Editing a nanobody against a BolA family protein

We start with a nanobody of 118 residues that sits against a mostly helical face of its target, a BolA family transcriptional regulator from unclassified Pelagibacteraceae. Every structure and binding effect here is predicted by computation, and none is measured in a laboratory.

Target sequence: MINCMNLEKIKNLLINISQFEIIKIIDNSSSHASHKGVQGLLNNLTHVEIHVKNPNNLNRLDIHRQIYNNLNSEIELGLHSIEIKILKN

Starting nanobody: QVQLVESGGGLVQPGGSLRLSCAASGFTFTDYHFNWYRQVPGQGLEWVTSIKTDGTTRYADSVKGRFTVSRDNPKSTVSLQMNSLKPEDTGVYYCMAYDKANPKNTHWGQGTQVTVSS

Folding the sequences together gives this model.
């Protein structure tokens, strides 16, 4: 339940990205969230994997910066591993 | 005009130290949080550390205990002290600032190269 809400939060933060396609968001925070506080209303994600398609052939740095620009609030809350995989078109 | 200019990169032996600086201008420095990212050759960006307006810091697990981020509000400068450097710390280090009141309002520097090699 909390993981579903957290992934939806990430999806909503990235929803306005239009220059490339977000295909999948995976929560890799799994077995180690136990040392993060479950205090308050929601567990925060620590590790995510984001799969994208790049039909407009943006360079890798532009894709990464657009994702990071939208996730600053989550980084503040504990997200510290973002793996971005650019899938072949 | 907003500018972030990184400096202090270079070639260093494993176990050595470097101090990076990020000089900021064109915005109210004390309203912004700062991140350091690094780009490993052939890879994307990896978050390294954050420092908030109140001085609170966070570090990636891979650099904890070795790196120290600080900010100097009068000089509008963020610094990254990097100790006990390893070959895997090699990359281009980017300073990034974002507005605490509007976190999507972001600015990036051009980067400074760090090479850890014997």
């Amino acid at each position: 339940m909390i993981n579903c809400m957290n992934l939806e939060k990430i999806k909503n933060l990235l929803i306005n990205i239009s220059q490339f396609e977000i295909i999948k968001i995976i929560d890799n925070s799994s077995s180690h969230a136990s040392h993060k506080g479950v205090q308050g209303l929601l567990n925060n994600l620590t590790h995510v994997e984001i799969h994208v398609k790049n039909p407009n052939n943006l360079n890798r740095l532009d894709i990464h910066r657009q994702i990071y620009n939208n996730l600053n609030s989550e980084i503040e809350l504990g997200l510290h591993s973002i793996e971005i995989k650019i899938l072949k078109n | 005009q907003v500018q972030l200019v990184e400096s202090g990169g270079g070639l260093v032996q494993p176990g050595g130290s470097l101090r990076l600086s990020c000089a900021a201008s064109g915005f109210t420095f004390t309203d912004y949080h700062f991140n350091w990212y690094r780009q490993v050759p052939g890879q994307g960006l990896e978050w390294v550390t954050s420092i908030k307006t109140d001085g609170t810091t966070r570090y990636a697990d891979s650099v904890k205990g070795r790196f120290t981020v600080s900010r100097d509000n009068p000089k509008s400068t963020v610094s990254l002290q990097m100790n006990s450097l390893k070959p895997e710390d090699t990359g281009v280090y980017y300073c990034m600032a974002y507005d605490k009141a509007n976190p999507k309002n972001t600015h990036w520097g051009q980067g400074t190269q760090v090479t850890v090699s014997s």

Numbering runs sequentially along each chain, without an antibody numbering scheme. Much of the contact comes from the nanobody's framework. Its Tyr37 rests against target Tyr68, while its Leu45 touches target Leu61, His64 and Tyr68, hydrogen bonding to the latter two through its backbone. Framework Trp47 covers target Ile75 and His80, and Trp108 meets target Arg65 and Asn69.

The loops supply polar contacts. In CDR2, Lys52 forms a salt bridge with target Glu76, and Arg58 reaches the target backbone. CDR3 runs along target Asn69, Asn70, Asn72 and Glu76. We compare each trial with the best design so far, which we call the reference.

1. We begin with K104N and T106L, both in CDR3. Lys104 touches and hydrogen bonds to target Asn70, and Thr106 does the same with target Asn69. The predicted effect is negative, so the starting design remains the reference. Asn104 finds no steady partner, and Leu106 touches Asn69 without a hydrogen bond. Lost polar contacts or the extra bulk of leucine could be responsible, but this pair cannot tell us which edit matters.

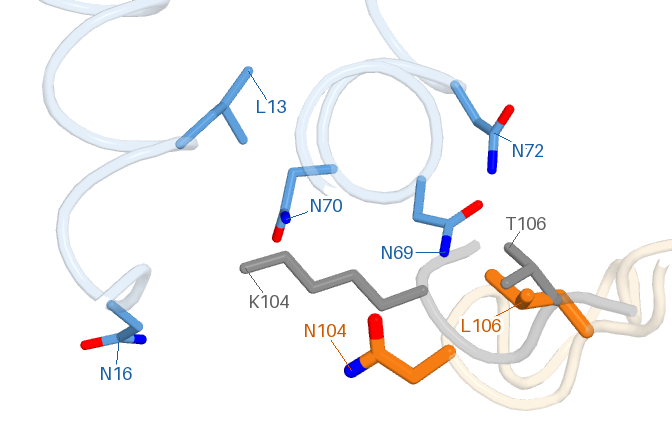
K104N and T106L near target Asn69 and Asn70, with old side chains in gray, new ones in orange and target residues in blue. In every panel, a dashed line is a polar contact in that particular model; some don't hold up in repeat predictions, and the text doesn't count them.

2. Next is S50M in CDR2, where the small serine only grazes target Ile75. The modelled interaction gets stronger, and Met50 joins the reference. Methionine lies against both Ile75 and Glu76 of the target. Nearby, the binder's His33 gains a hydrogen bond to Glu76, while its Tyr98 stops packing against that residue. A longer, flexible, nonpolar side chain probably fills space beside Ile75 that serine leaves open.

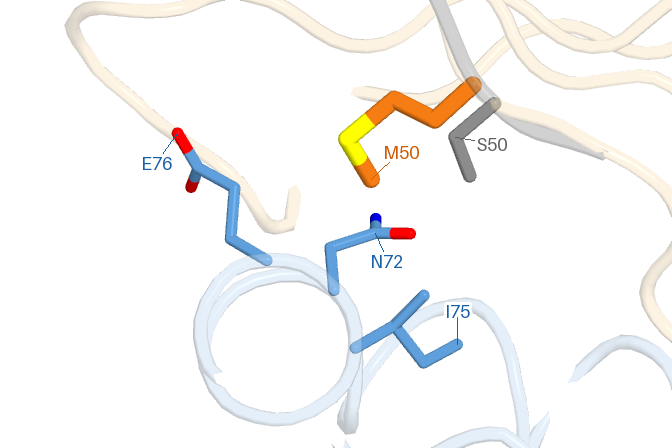
S50M beside target Asn72, Ile75 and Glu76.

3. Now take Y98I in CDR3. The tyrosine rests on target Asn72 and hydrogen bonds to target Glu76. This edit is predicted to be harmful, and we leave it behind. Isoleucine still touches Asn72 but has no contact with Glu76. It lacks both the hydroxyl and the broad, flat ring, so either loss might explain the result.

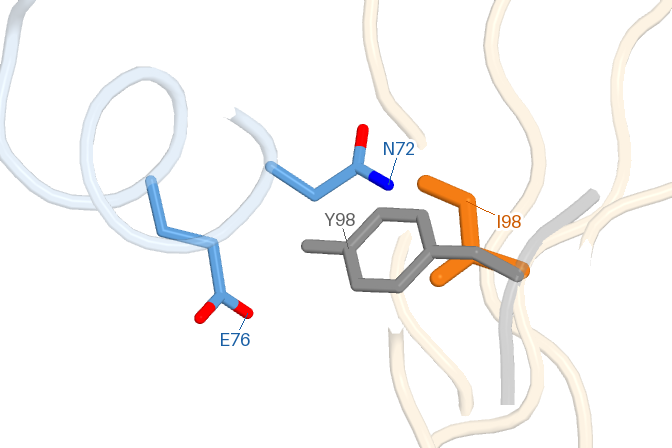
Y98I with target Asn72 and Glu76.

4. Here R58L accompanies Y98I. Arg58, in CDR2, hydrogen bonds to the backbone of target Ile75 and touches Gly78, while Tyr98 spans target Asn72 and Glu76. With this pair the modelled interaction gets weaker, and neither edit stays. Leu58 touches Glu76 instead, Ile98 keeps only Asn72, and the binder's Pro103 loses its backbone hydrogen bond to Asn72. Since Y98I is unfavorable alone, we cannot assign a separate cost to R58L.

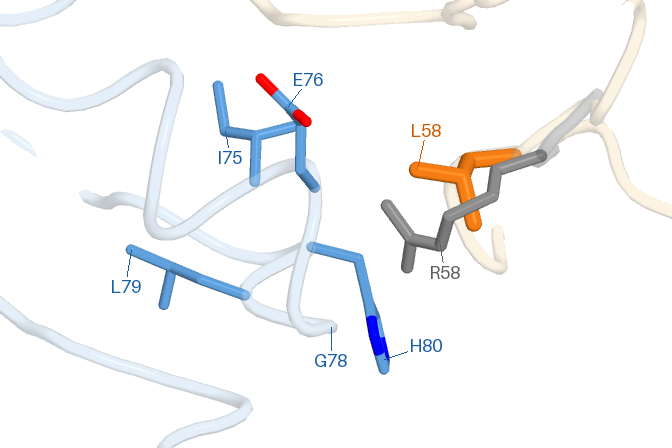
R58L near target Ile75, Glu76 and Gly78.

5. Consider Y98F with K104Q. Tyr98 contacts target Asn72 and bonds to Glu76, and Lys104 bonds to target Asn70. The pair is predicted to be harmless but no improvement, so the reference holds. Phe98 stays against Asn72, Gln104 just brushes Asn69 and Asn70, and the binder's His33 now leans on Glu76. Both original hydrogen bonds go at no apparent cost. Set beside isoleucine, phenylalanine suggests that the ring at position 98 matters more than the hydroxyl.

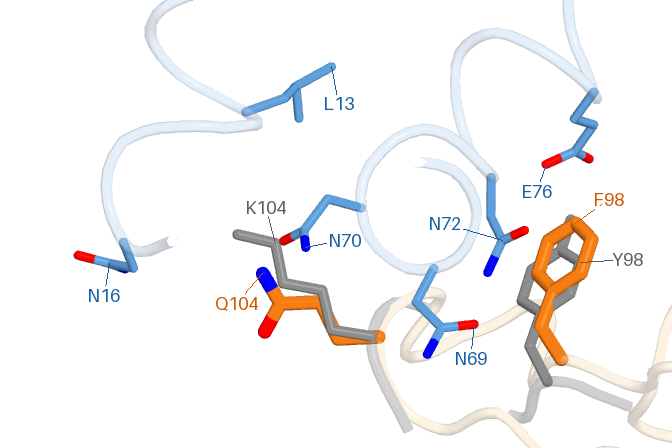
Y98F and K104Q near target Asn69, Asn70, Asn72 and Glu76.

6. With T106V we replace the threonine that touches and hydrogen bonds to target Asn69. The predicted effect is neutral, and threonine stays. Valine keeps the contact without the bond, and the binder's His33 settles against target Glu76. Because valine has nearly the shape of threonine, fit seems to count for more here than the hydroxyl does.

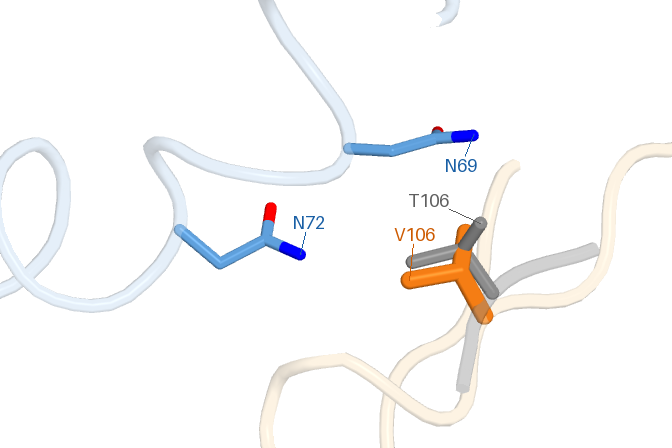
T106V beside target Asn69 and Asn72.

7. This trial makes K104N alone, removing the lysine that hydrogen bonds to target Asn70. The modelled interaction is about as strong as before, and we keep the reference. Asn104 makes only glancing contact with Asn69 and Asn70. At target Glu76, the binder's Tyr98 regains its packing and His33 loses its bond. Lysine appears dispensable, which points toward T106L as the costly edit in trial 1, although the reference has changed since then.

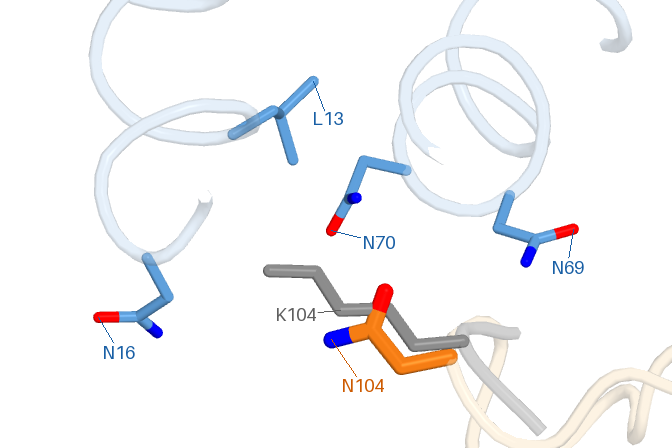
K104N near target Asn69 and Asn70.

8. We move to P103N in CDR3, where the proline's backbone hydrogen bonds to target Asn72. The prediction shows essentially no change, so proline remains. Asn103 has no lasting contact with the target, and the binder's Tyr98 and Lys104 lose their hydrogen bonds. In exchange, its Asn35 bonds to Asn72 and its Lys100 forms a salt bridge with Glu76. These gains and losses may roughly cancel.

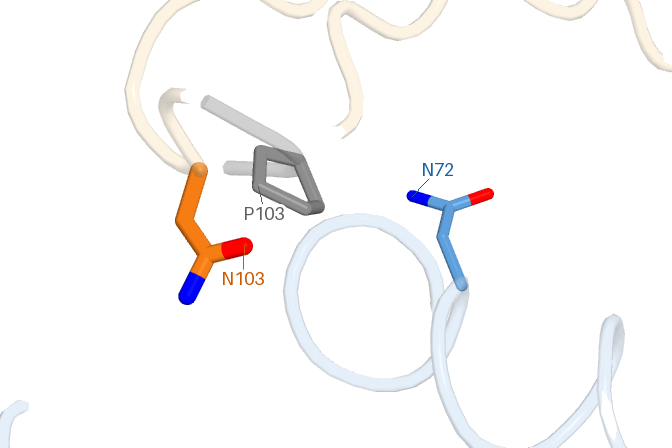
P103N with target Asn72.

9. Back in CDR2, we try K52L. In the current reference, this lysine lies against target Glu76 without the salt bridge it made at the start. The predicted effect is positive, and we carry Leu52 forward. Leucine keeps the contact with Glu76, which the binder's Tyr98 now packs against too, and binder Asn35 bonds to target Asn72. Arg58 shifts its hydrogen bond from the backbone of Ile75 to that of Glu76 and leaves Gly78, while His33 loses its bond to Glu76. Leucine may cover the glutamate's nonpolar stem without the cost of partly burying a charge.

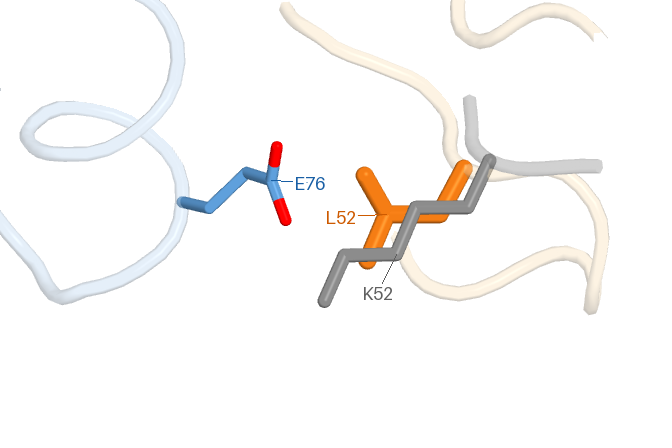
K52L beside target Glu76.

10. We revisit K104N on this reference, where Lys104 touches and bonds to target Asn70 and also bonds to the backbone of target Leu13. The predicted effect is negligible, and the edit is not kept. Asparagine merely skims Asn69 and Asn70. The lysine's bonds look useful in a structure, but they may be too exposed to water to contribute much.

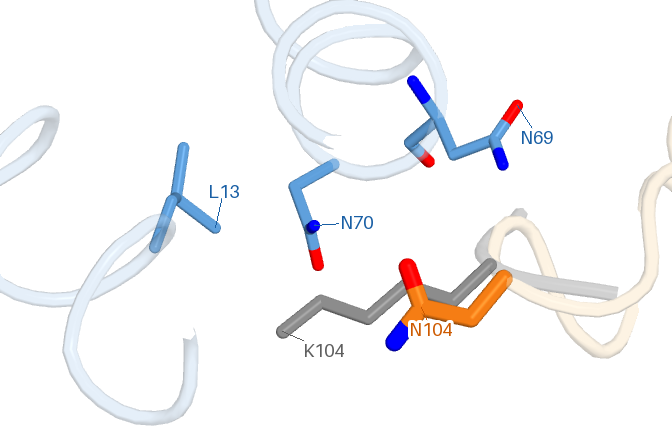
K104N with target Leu13, Asn69 and Asn70.

11. Now comes T106R, at the threonine that sits against target Asn69 and bonds to it. The modelled interaction gets weaker, so we retain threonine. Arginine touches Asn69 without bonding, and neighboring Pro103 and Lys104 lose their hydrogen bonds to the target. New contacts from the binder's His33, Trp47 and Met50 do not make up the difference. Since valine gives up the same Asn69 bond harmlessly, arginine's size or charge is the likelier problem.

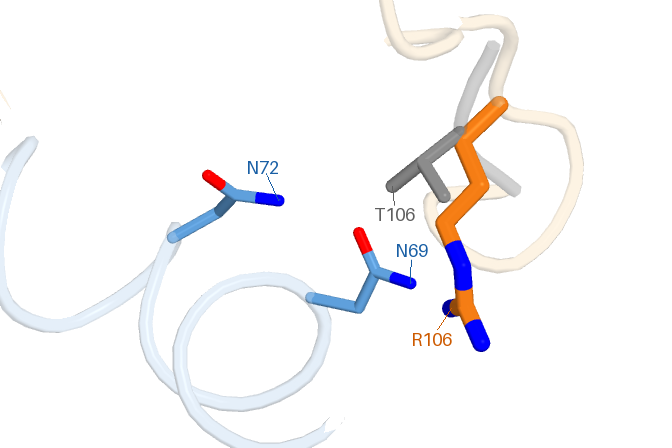
T106R near target Asn69 and Asn72.

12. The edit here is Y98R. Tyr98 now rests on both Asn72 and Glu76 of the target and bonds to Glu76. The predicted effect is strongly negative, and the reference stands. Yet Arg98 makes a salt bridge with Glu76, bonds to Asn72, and touches Asn72 and Ser73. The binder's Tyr37 and Met96 also gain contacts with Asn72, though Pro103 and Lys104 each lose a bond. The contacts alone do not explain so large a drop. Perhaps a flexible, charged side chain fits poorly where the ring sits.

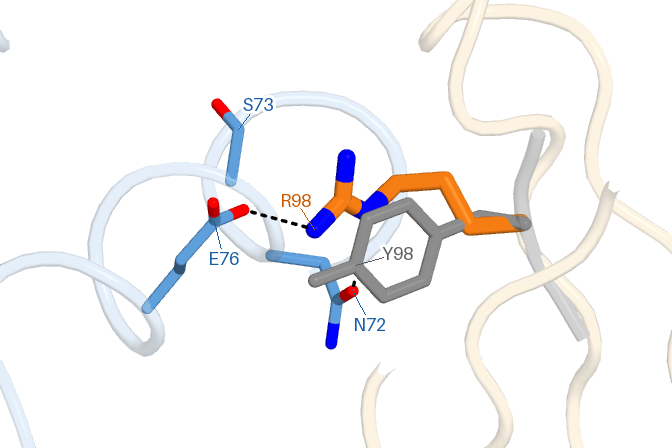
Y98R among target Asn72, Ser73 and Glu76.

13. We combine M50I and Y98K. Met50 lies against target Ile75 and Glu76, and Tyr98 against target Asn72 and Glu76. Together the edits are predicted to be very harmful, and both are dropped. The nanobody can no longer be placed reliably on the target, so we have no contacts to read. Lysine may share arginine's difficulty at position 98, but the effect of isoleucine at 50 cannot be separated out.

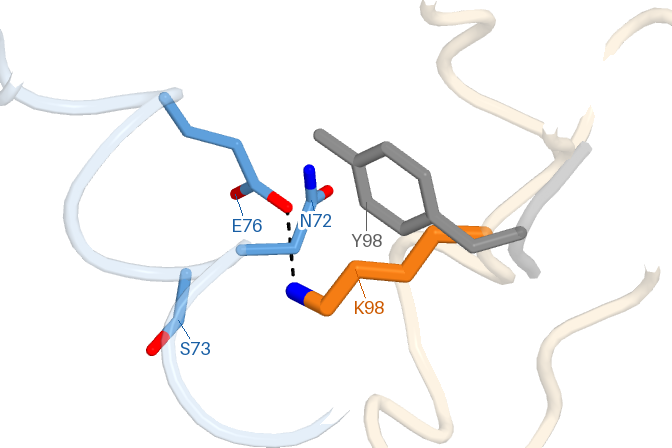
Y98K with target Asn72, Ser73 and Glu76.

14. Next we pair N35F, in CDR1, with Y98S. Asn35 hydrogen bonds to target Asn72, and Tyr98 covers target Asn72 and Glu76. The modelled interaction gets much weaker, and we keep neither edit. Phe35 touches Asn72 and Ile75, and Ser98 bonds to Asn72. The binder's His33 picks up Glu76, and its Met96 meets Asn72. A ring at position 35 apparently does not stand in for the one removed at 98.

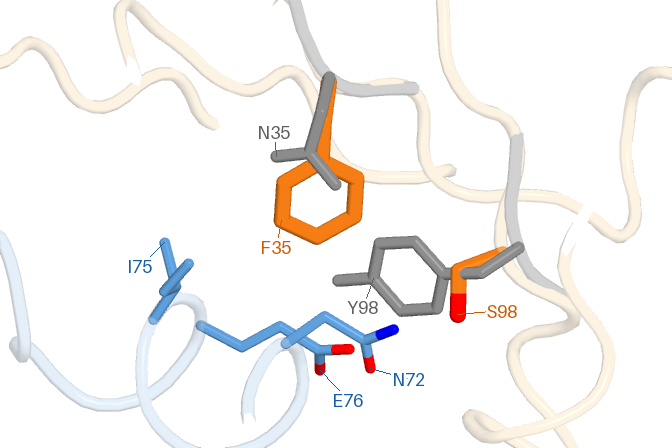
N35F and Y98S near target Asn72, Ile75 and Glu76.

15. Then we make Y98S by itself, taking away the ring that lies across target Asn72 and Glu76. This is predicted to be harmful, so tyrosine stays. Serine touches only Asn72. The binder's His33 bonds to Glu76, but its Asn35 loses the bond to Asn72. Serine is probably too small to fill the site. The drop is less severe than in trial 14, suggesting that N35F adds a cost, at least alongside Ser98.

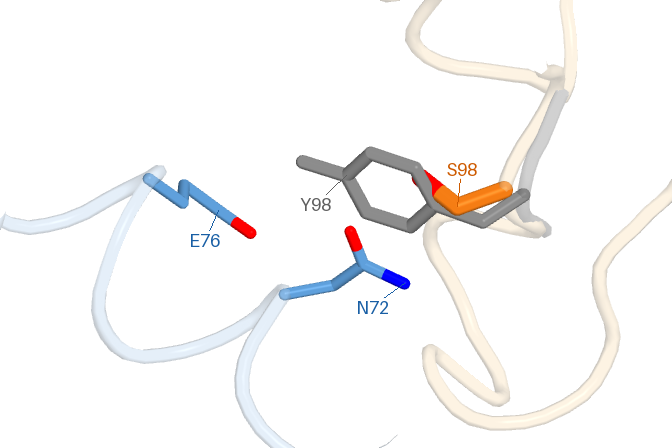
Y98S beside target Asn72 and Glu76.

16. We turn to H33G in CDR1 with D99Y in CDR3. His33 only lightly touches target Glu76, and Asp99 has no steady contact with the target. The pair is predicted to be helpful, and both edits enter the reference. Neither new residue holds a contact with the target. Instead, the binder's Met50 extends to Asn72, and its Pro103 settles against Asn69 and Asn70, while Pro103 and Lys104 lose their hydrogen bonds. The benefit may come indirectly through loop shape, but the contacts do not settle this, and neither edit can take the credit alone.

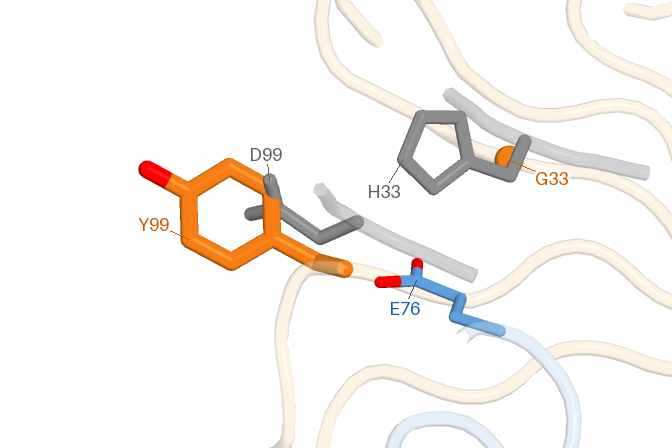
H33G and D99Y with target Glu76.

The best design overall carries H33G, S50M, K52L and D99Y. Its predicted interaction is much stronger than that of the starting design, though confidence in the modelled interface is only moderate.

Final nanobody: QVQLVESGGGLVQPGGSLRLSCAASGFTFTDYGFNWYRQVPGQGLEWVTMILTDGTTRYADSVKGRFTVSRDNPKSTVSLQMNSLKPEDTGVYYCMAYYKANPKNTHWGQGTQVTVSS

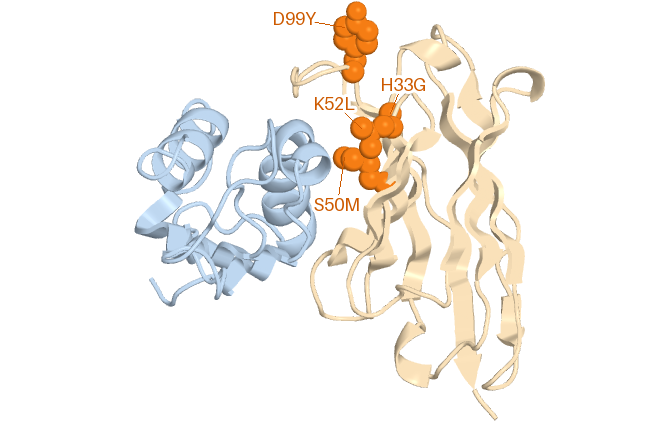
The final complex, with the target in pale blue, the binder in pale orange and side chains that differ from the start as orange spheres.

So what does this target want from a binder? The predictions favor close packing around its Asn72, Ile75 and Glu76. On the nanobody, that means an aromatic ring at 98, methionine at 50 and leucine at 52. Asn35 bonds to target Asn72 and Arg58 to the backbone of Glu76, though neither is tested alone. Framework Tyr37, Leu45, Trp47 and Trp108 cover the target from Leu61 through Tyr68 to His80; they are never edited, so their importance is inferred from contacts.

The predictions also favor a compact threonine or valine at 106, facing target Asn69, and Gly33 with Tyr99 as a pair. Positions 103 and 104 tolerate the polar replacements tried. They argue against arginine, and probably leucine, at 106, against Phe35 alongside Ser98, and above all against trading the ring at 98 for a small, branched or positively charged side chain, even one that forms a salt bridge with target Glu76.